# Reshaping a minibinder against a LeuA regulatory domain

The target is the allosteric (dimerisation) domain of a Myxococcota protein annotated as 2-isopropylmalate synthase LeuA, an enzyme of leucine biosynthesis. The binding site is an exposed β-strand edge, together with the helices and loops beside it.

Target sequence: MTQRPEQNLDIIKRALGADYLEHRILGLVLEEDFETGQSTVRVDLSDPDGNNRYTVEGTGVGLVDALTHALLSRFAPEYRSLETIEFTGFDVQAKFDTKNERSGADAIGVVSLEVRNSEGQVFTFADSSRSIASSAARAVLAAVEYFVNSERAYVSLYRALRDAKERDRPDLVARYTRELAEVVKSTSYTEVIERIKSELD

The starting minibinder, 83 residues long: MKFSGKYELEFKFRVKSKKMLYFVMNQFALLFIQIAQAFARLFRRRNRDDDDDDDDGTIDAHLRLKYDPDDNILRAKIIITVR

Backbone model:
Amino acid sequence: MTQRPEQNLDIIKRALGADYLEHRILGLVLEEDFETGQSTVRVDLSDPDGNNRYTVEGTGVGLVDALTHALLSRFAPEYRSLETIEFTGFDVQAKFDTKNERSGADAIGVVSLEVRNSEGQVFTFADSSRSIASSAARAVLAAVEYFVNSERAYVSLYRALRDAKERDRPDLVARYTRELAEVVKSTSYTEVIERIKSELD
Amino acid sequence: MKFSGKYELEFKFRVKSKKMLYFVMNQFALLFIQIAQAFARLFRRRNRDDDDDDDDGTIDAHLRLKYDPDDNILRAKIIITVR
Repeated sequence: MTQRPEQNLDIIKRALGADYLEHRILGLVLEEDFETGQSTVRVDLSDPDGNNRYTVEGTGVGLVDALTHALLSRFAPEYRSLETIEFTGFDVQAKFDTKNERSGADAIGVVSLEVRNSEGQVFTFADSSRSIASSAARAVLAAVEYFVNSERAYVSLYRALRDAKERDRPDLVARYTRELAEVVKSTSYTEVIERIKSELD
Repeated sequence: MKFSGKYELEFKFRVKSKKMLYFVMNQFALLFIQIAQAFARLFRRRNRDDDDDDDDGTIDAHLRLKYDPDDNILRAKIIITVR
């Protein structure tokens, strides 16, 4: 069963507000070593305004694998749920106009990635552009950001719930309990959830 | 005279390791690009002198890779539709 991230995304964005982590890809360099079969990718990232620029690098057996390693090297040490997700689908759809001399170089394509969490739930992340490589990069980034922000939102909501109990606000306790239950579906690797709980008291 | 049609290729095989899985998926992505480009070049020549009022010649290319980690089965499908 495929879950759409839109429903949880609203809760995540509301819980995090300005702390919602979002990146813009400024550039992508792919190097292929045909003798070893390794792909090396370097991704230039910034915040959405183009500030706070930095570069991540990764290697793998192909662009998506290398992109995943590059982005995980930045985020997985801090967000352990990323170690539990599996890429279970890759979908490319492109249309070519046969009346022109195009050979597909500027065809519009849709790249879709499927990710499965540790509880078997499936999430889909898609992007469309004239560059399948840049669409793949944005789709992988979207997947990473979704799980990073889900984990961040869990922490934020857990603290908000604790604070609401301390203030004797049953309206907020009910709200945050419900929102926390929804967010846990995105970070549903049990060991990660138990670790987060132990770290927050 | 117009040519239209649908080509489907489907593969199913067991993949035991994640390294091999990503390698095979990448190989299918490369194959897909080559096949789609070959079809586009082939049918571009057929359309260059075409006076037919049904001139919406397109090739719709679709690659689908699905991996089931429970049984370690990778399913690959390539669909080329020529209109």

The binder's second strand runs antiparallel to the target's strand from Thr88 to Phe96, while its first helix lies alongside. Each design makes one or two swaps in the template, meaning the best design so far, and is compared with it. All structures and outcomes here are computed, and none has been tested in the laboratory.

## The ends of the binder strand

The first design carries D70G. In the template, the binder's Asp70 sits in a loop just past the strand and forms a salt bridge with the target's Arg116. The swap is predicted to be neutral, and the template stays. Gly70 has no lasting contact with the target, so the bridge seems dispensable, perhaps because water competes well for charges at the rim of an interface.

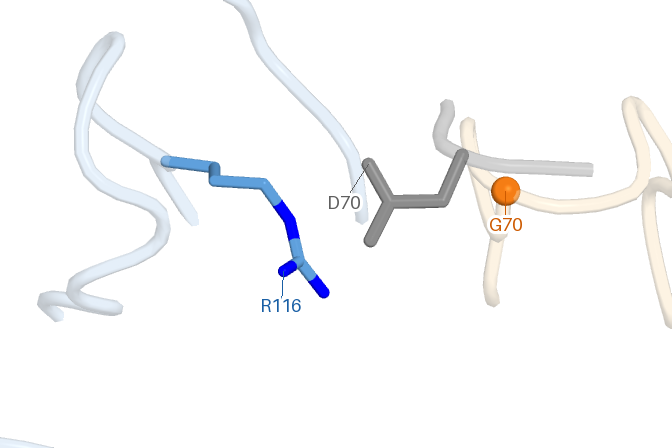
The D70G swap beside Arg116, with the old side chain in gray, the new one in orange and target residues in blue. Throughout, dashed lines are the polar contacts of just the one model drawn; the description keeps to bonds found in a majority of the models.

At the strand's other end, I59V shortens a binder isoleucine that makes a backbone hydrogen bond with the target's Phe96 and rests against Phe96 and Thr98. This too is predicted to be neutral and is not kept. Valine, also β-branched and comfortable in a strand, preserves all these contacts.

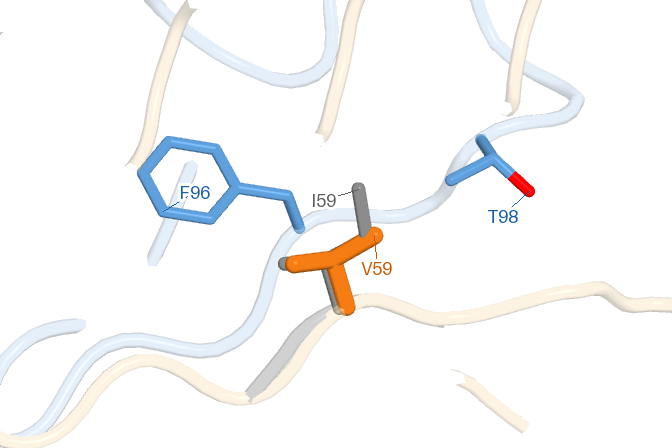
The I59V swap with the target's Phe96 and Thr98.

The next design combines T58L and I59S. The binder's Thr58 only grazes the target's Phe96 and Thr98, the residues that Ile59 leans on. Together the swaps are predicted to be neutral, leaving the template unchanged. Leu58 reaches the target's Lys95 and Asp97, and Ser59 still pairs with Phe96 but no longer touches Thr98. The binder's Gly57 also loses its hydrogen bonds to Thr98, so gains and losses may cancel.

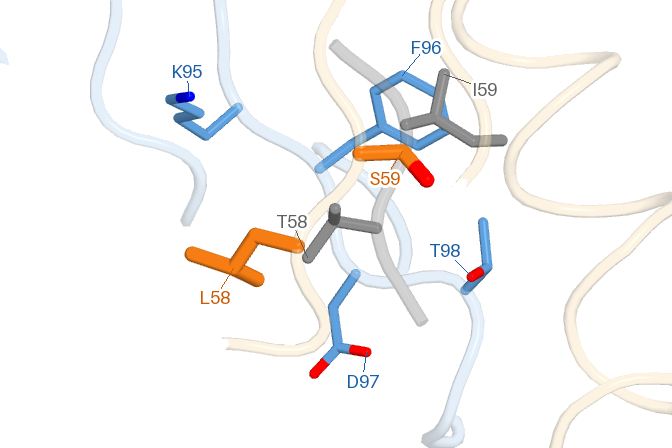
The T58L and I59S swaps with the target's Lys95, Phe96, Asp97 and Thr98.

## The paired strands and their surroundings

Y22R and K66H come as a pair. Tyr22, in the binder's helix, lies against the target's Asp65, and Lys66, in its strand, forms a salt bridge with the target's Glu114. The combination is predicted to be deleterious and is dropped. No reliable binding arrangement emerges. Losing an aromatic ring could be responsible, as could replacing a long cation with a mostly uncharged histidine, but this design cannot separate the two.

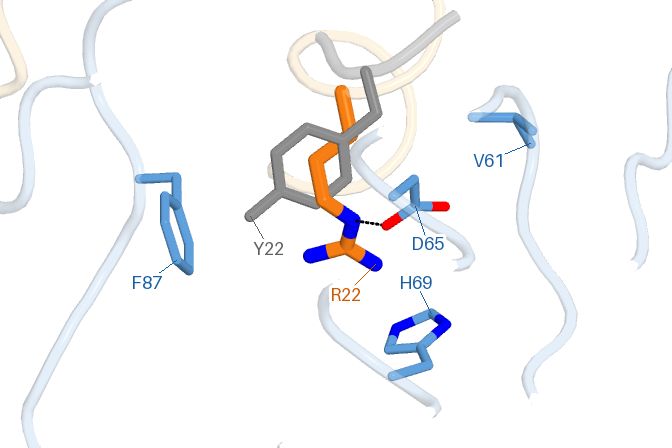
The Y22R swap with the target's Val61, Asp65, His69 and Phe87.

A61K places a long, charged side chain on the binder strand, where Ala61 makes a backbone hydrogen bond with the target's Ala94. The swap is predicted to be strongly deleterious, and the complex can no longer be modelled with confidence. Strand side chains alternate between faces, so position 61 should point the same way as the binder's Ile59, Leu63 and Leu65. Lysine probably crowds that nonpolar face or buries a charge there.

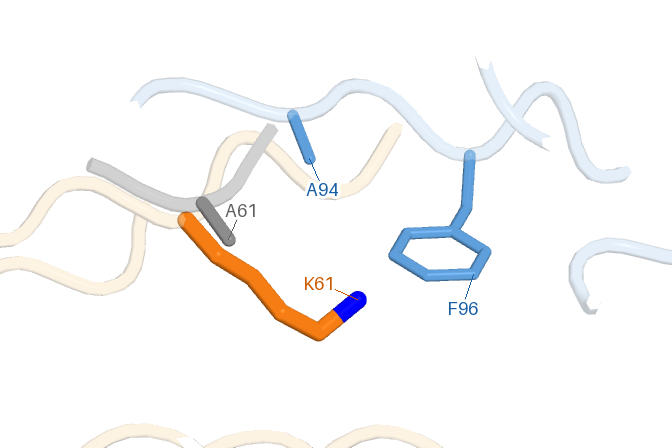
The A61K swap with the target's Ala94 and Phe96.

Two residues along, L63H replaces a binder leucine that contacts the target's Phe90 and pairs through its backbone with Val92. Again the change is predicted to be strongly deleterious, with the binder's placement left uncertain. A flat, polar imidazole is likely a poor substitute for leucine against this hydrophobic patch.

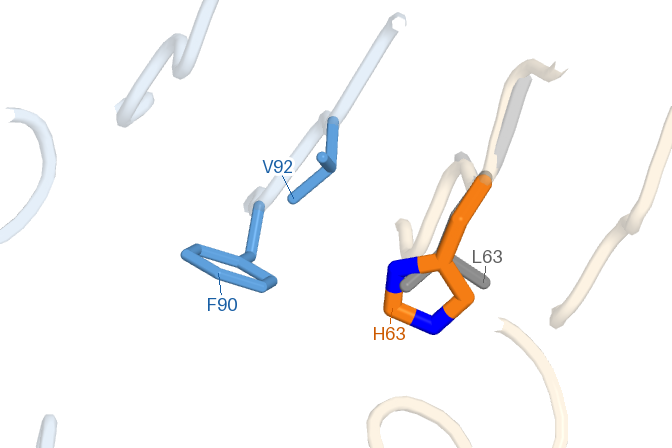
The L63H swap with the target's Phe90 and Val92.

Another design joins N47D with L65P. Asn47, in the binder's helix, hydrogen-bonds to the target's Thr98, while Leu65 meets the target's Phe90 with both backbone and side chain. The pair is predicted to be strongly deleterious and gives no trustworthy complex. Proline is the natural suspect, since it lacks the amide hydrogen used in strand pairing, although the new charge at position 47 may contribute.

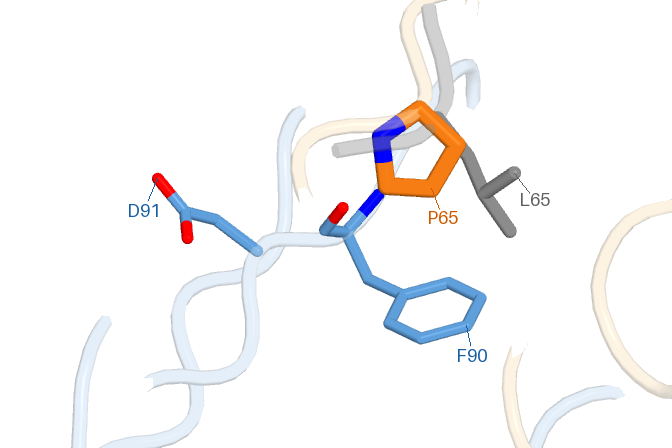
The L65P swap with the target's Phe90 and Asp91.

K18Q removes the charge from the binder's Lys18, which forms a salt bridge with the target's Glu86. The effect is predicted to be neutral, so the swap is not adopted. Gln18 hardly reaches Glu86, but the binder's Lys19 now bridges to the target's Asp65, and its Met25 meets Phe90. These contacts may compensate, or the original bridge may be worth little.

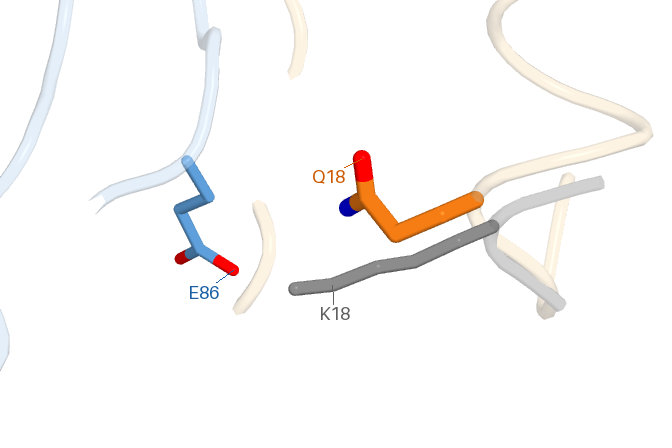
The K18Q swap with the target's Glu86.

Q37T and L63D change a binder helix residue with no persistent target contact and the leucine that faces the target's Phe90 and Val92. This design is predicted to be strongly deleterious, and its docking is unresolved. Q37T is not tested alone, but the result echoes L63H and suggests that position 63 needs a nonpolar side chain. None of the swaps so far is carried forward.

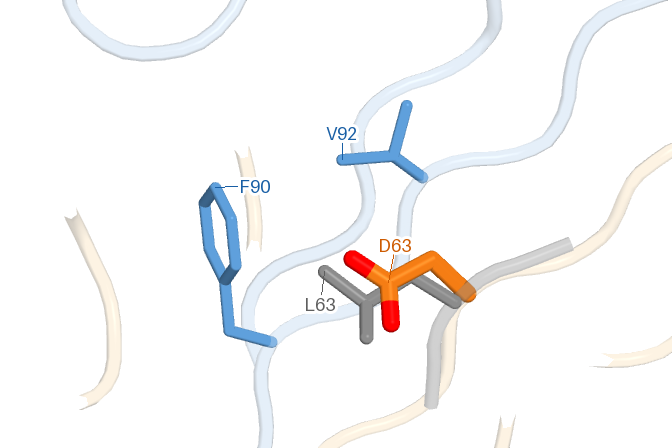
The L63D swap with the target's Phe90 and Val92.

## The binder helix and the neighbouring strand

L21F enlarges Leu21, a binder helix residue that makes no consistent contact with the target. The swap is predicted to be beneficial, and this design becomes the template. Phe21 spreads across the target's Phe87, Thr88, Gly89 and Phe90, and the binder's Tyr22 gains contacts with Val64 and Phe87. The ring probably fills space that leucine could not reach, helped by the absence of a side chain on Gly89.

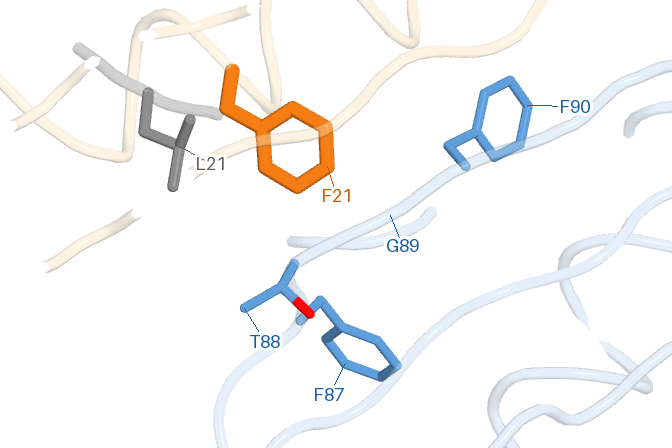
The L21F swap with the target's Phe87, Thr88, Gly89 and Phe90.

Next door, Y22F removes the hydroxyl from the binder's Tyr22, which now touches the target's Val61, Val64, Asp65 and Phe87. The change is predicted to be neutral, and the template keeps its tyrosine. Phe22 has the same partners, suggesting that the ring does the work, although the salt bridge from the binder's Lys18 to Glu86 disappears.

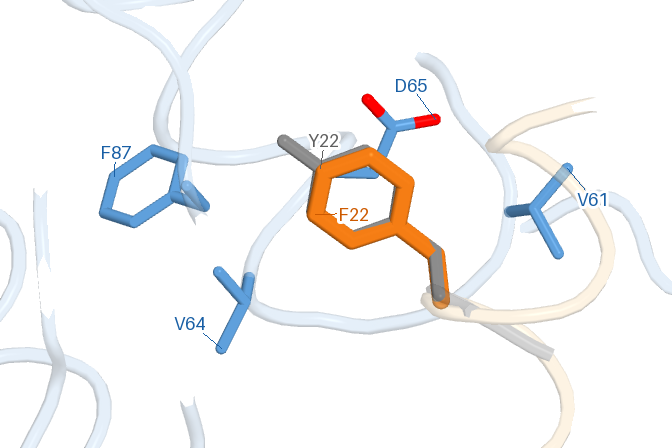
The Y22F swap with the target's Val61, Val64, Asp65 and Phe87.

On the binder strand, H62N replaces a histidine lying against the target's Gln93. It is likewise predicted to be neutral and is left behind. Asn62 hydrogen-bonds to the target's Asp91 and to the backbone of Val92. On this more exposed face, new hydrogen bonds may simply replace bonds to water.

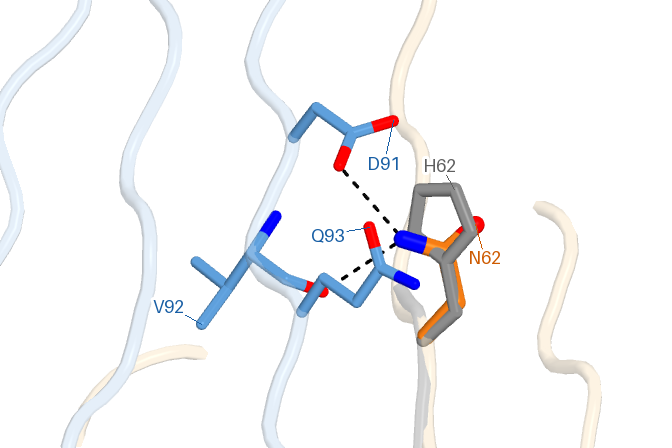
The H62N swap with the target's Asp91, Val92 and Gln93.

Y22F returns, now with A29L. The binder's Tyr22 has the contacts just described, while Ala29, two helical turns away, only brushes the target's Phe90. The pair is predicted to be beneficial, and both swaps enter the template. Leu29 nestles against the target's Phe90 and Ile132. Phe22 holds on to Val64, Asp65 and Phe87, while Phe21 gives up Thr88 and Gly89. Because Y22F alone is neutral on the same template, the gain most likely comes from leucine filling a hydrophobic gap.

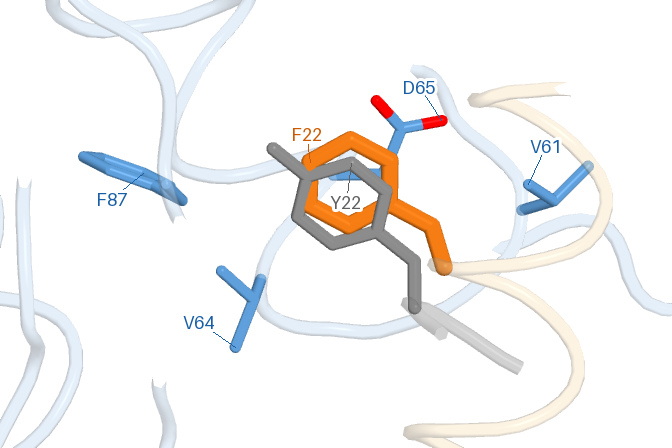
The Y22F swap with the target's Val61, Val64, Asp65 and Phe87.

## The aromatic residues along the rim

Y67W enlarges the binder's Tyr67, which pairs with the backbone of the target's Thr88 and also rests against that residue. The swap is predicted to be beneficial and is carried into the template. Trp67 keeps the backbone bond but loses the side-chain contact. Elsewhere the binder's Phe21 regains Thr88, His62 takes over from Arg64 against the target's Asp91, and Asn47 bonds to the backbone of Thr98. These scattered shifts do not clearly explain the gain.

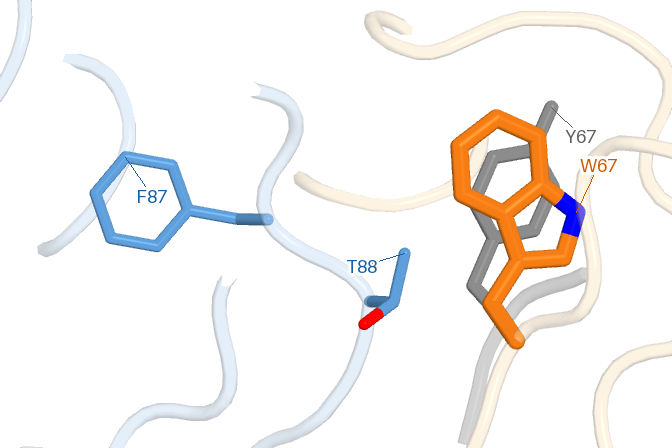
The Y67W swap with the target's Phe87 and Thr88.

F32Y adds a hydroxyl to Phe32, a binder helix residue that sits against the target's Val92. The result is predicted to be neutral, so phenylalanine stays. Tyr32 retains that contact and hydrogen-bonds to the backbone of the target's Ala94, and a salt bridge appears between the binder's Arg48 and the target's Glu101. The new polar contacts may only repay the cost of shedding water.

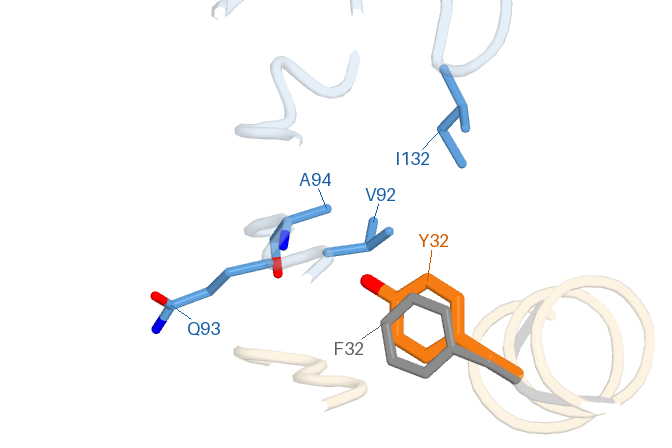
The F32Y swap with the target's Val92, Gln93, Ala94 and Ile132.

## What the target asks of a binder

The best design overall carries L21F, Y22F, A29L and Y67W. It is predicted to be a large improvement on the start, and its interface is modelled with confidence.

Its sequence: MKFSGKYELEFKFRVKSKKMFFFVMNQFLLLFIQIAQAFARLFRRRNRDDDDDDDDGTIDAHLRLKWDPDDNILRAKIIITVR

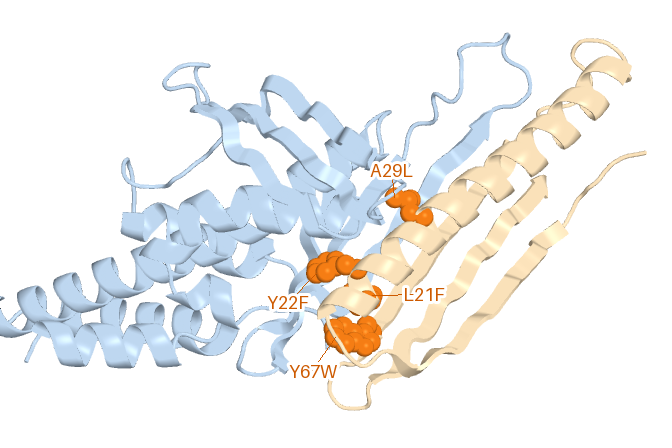
The final complex, with the target in pale blue, the binder in pale orange and the side chains that differ from the start as orange spheres.

The predictions favor an unbroken backbone pairing between binder positions 57 to 67 and the target's Thr98 to Thr88. On that strand they favor a small residue at 61, leucines at 63 and 65 against the target's Phe90, and tryptophan over tyrosine at 67. Charged or polar side chains at 61 and 63 are best avoided, as is, probably, proline within the pairing.

On the binder helix, they favor hydrophobic bulk that closes gaps: phenylalanine at 21 near the target's Phe87, leucine at 29 against Phe90 and Ile132, and either phenylalanine or tyrosine at 22 and 32. Binder positions 59 and 62 tolerate some variation, and the salt bridges from 18 and 70 each appear expendable, though the one from 66 is never tested alone. Overall, the predictions reward nonpolar packing around the target's Phe87 and Phe90 more than added polar contacts at the rim.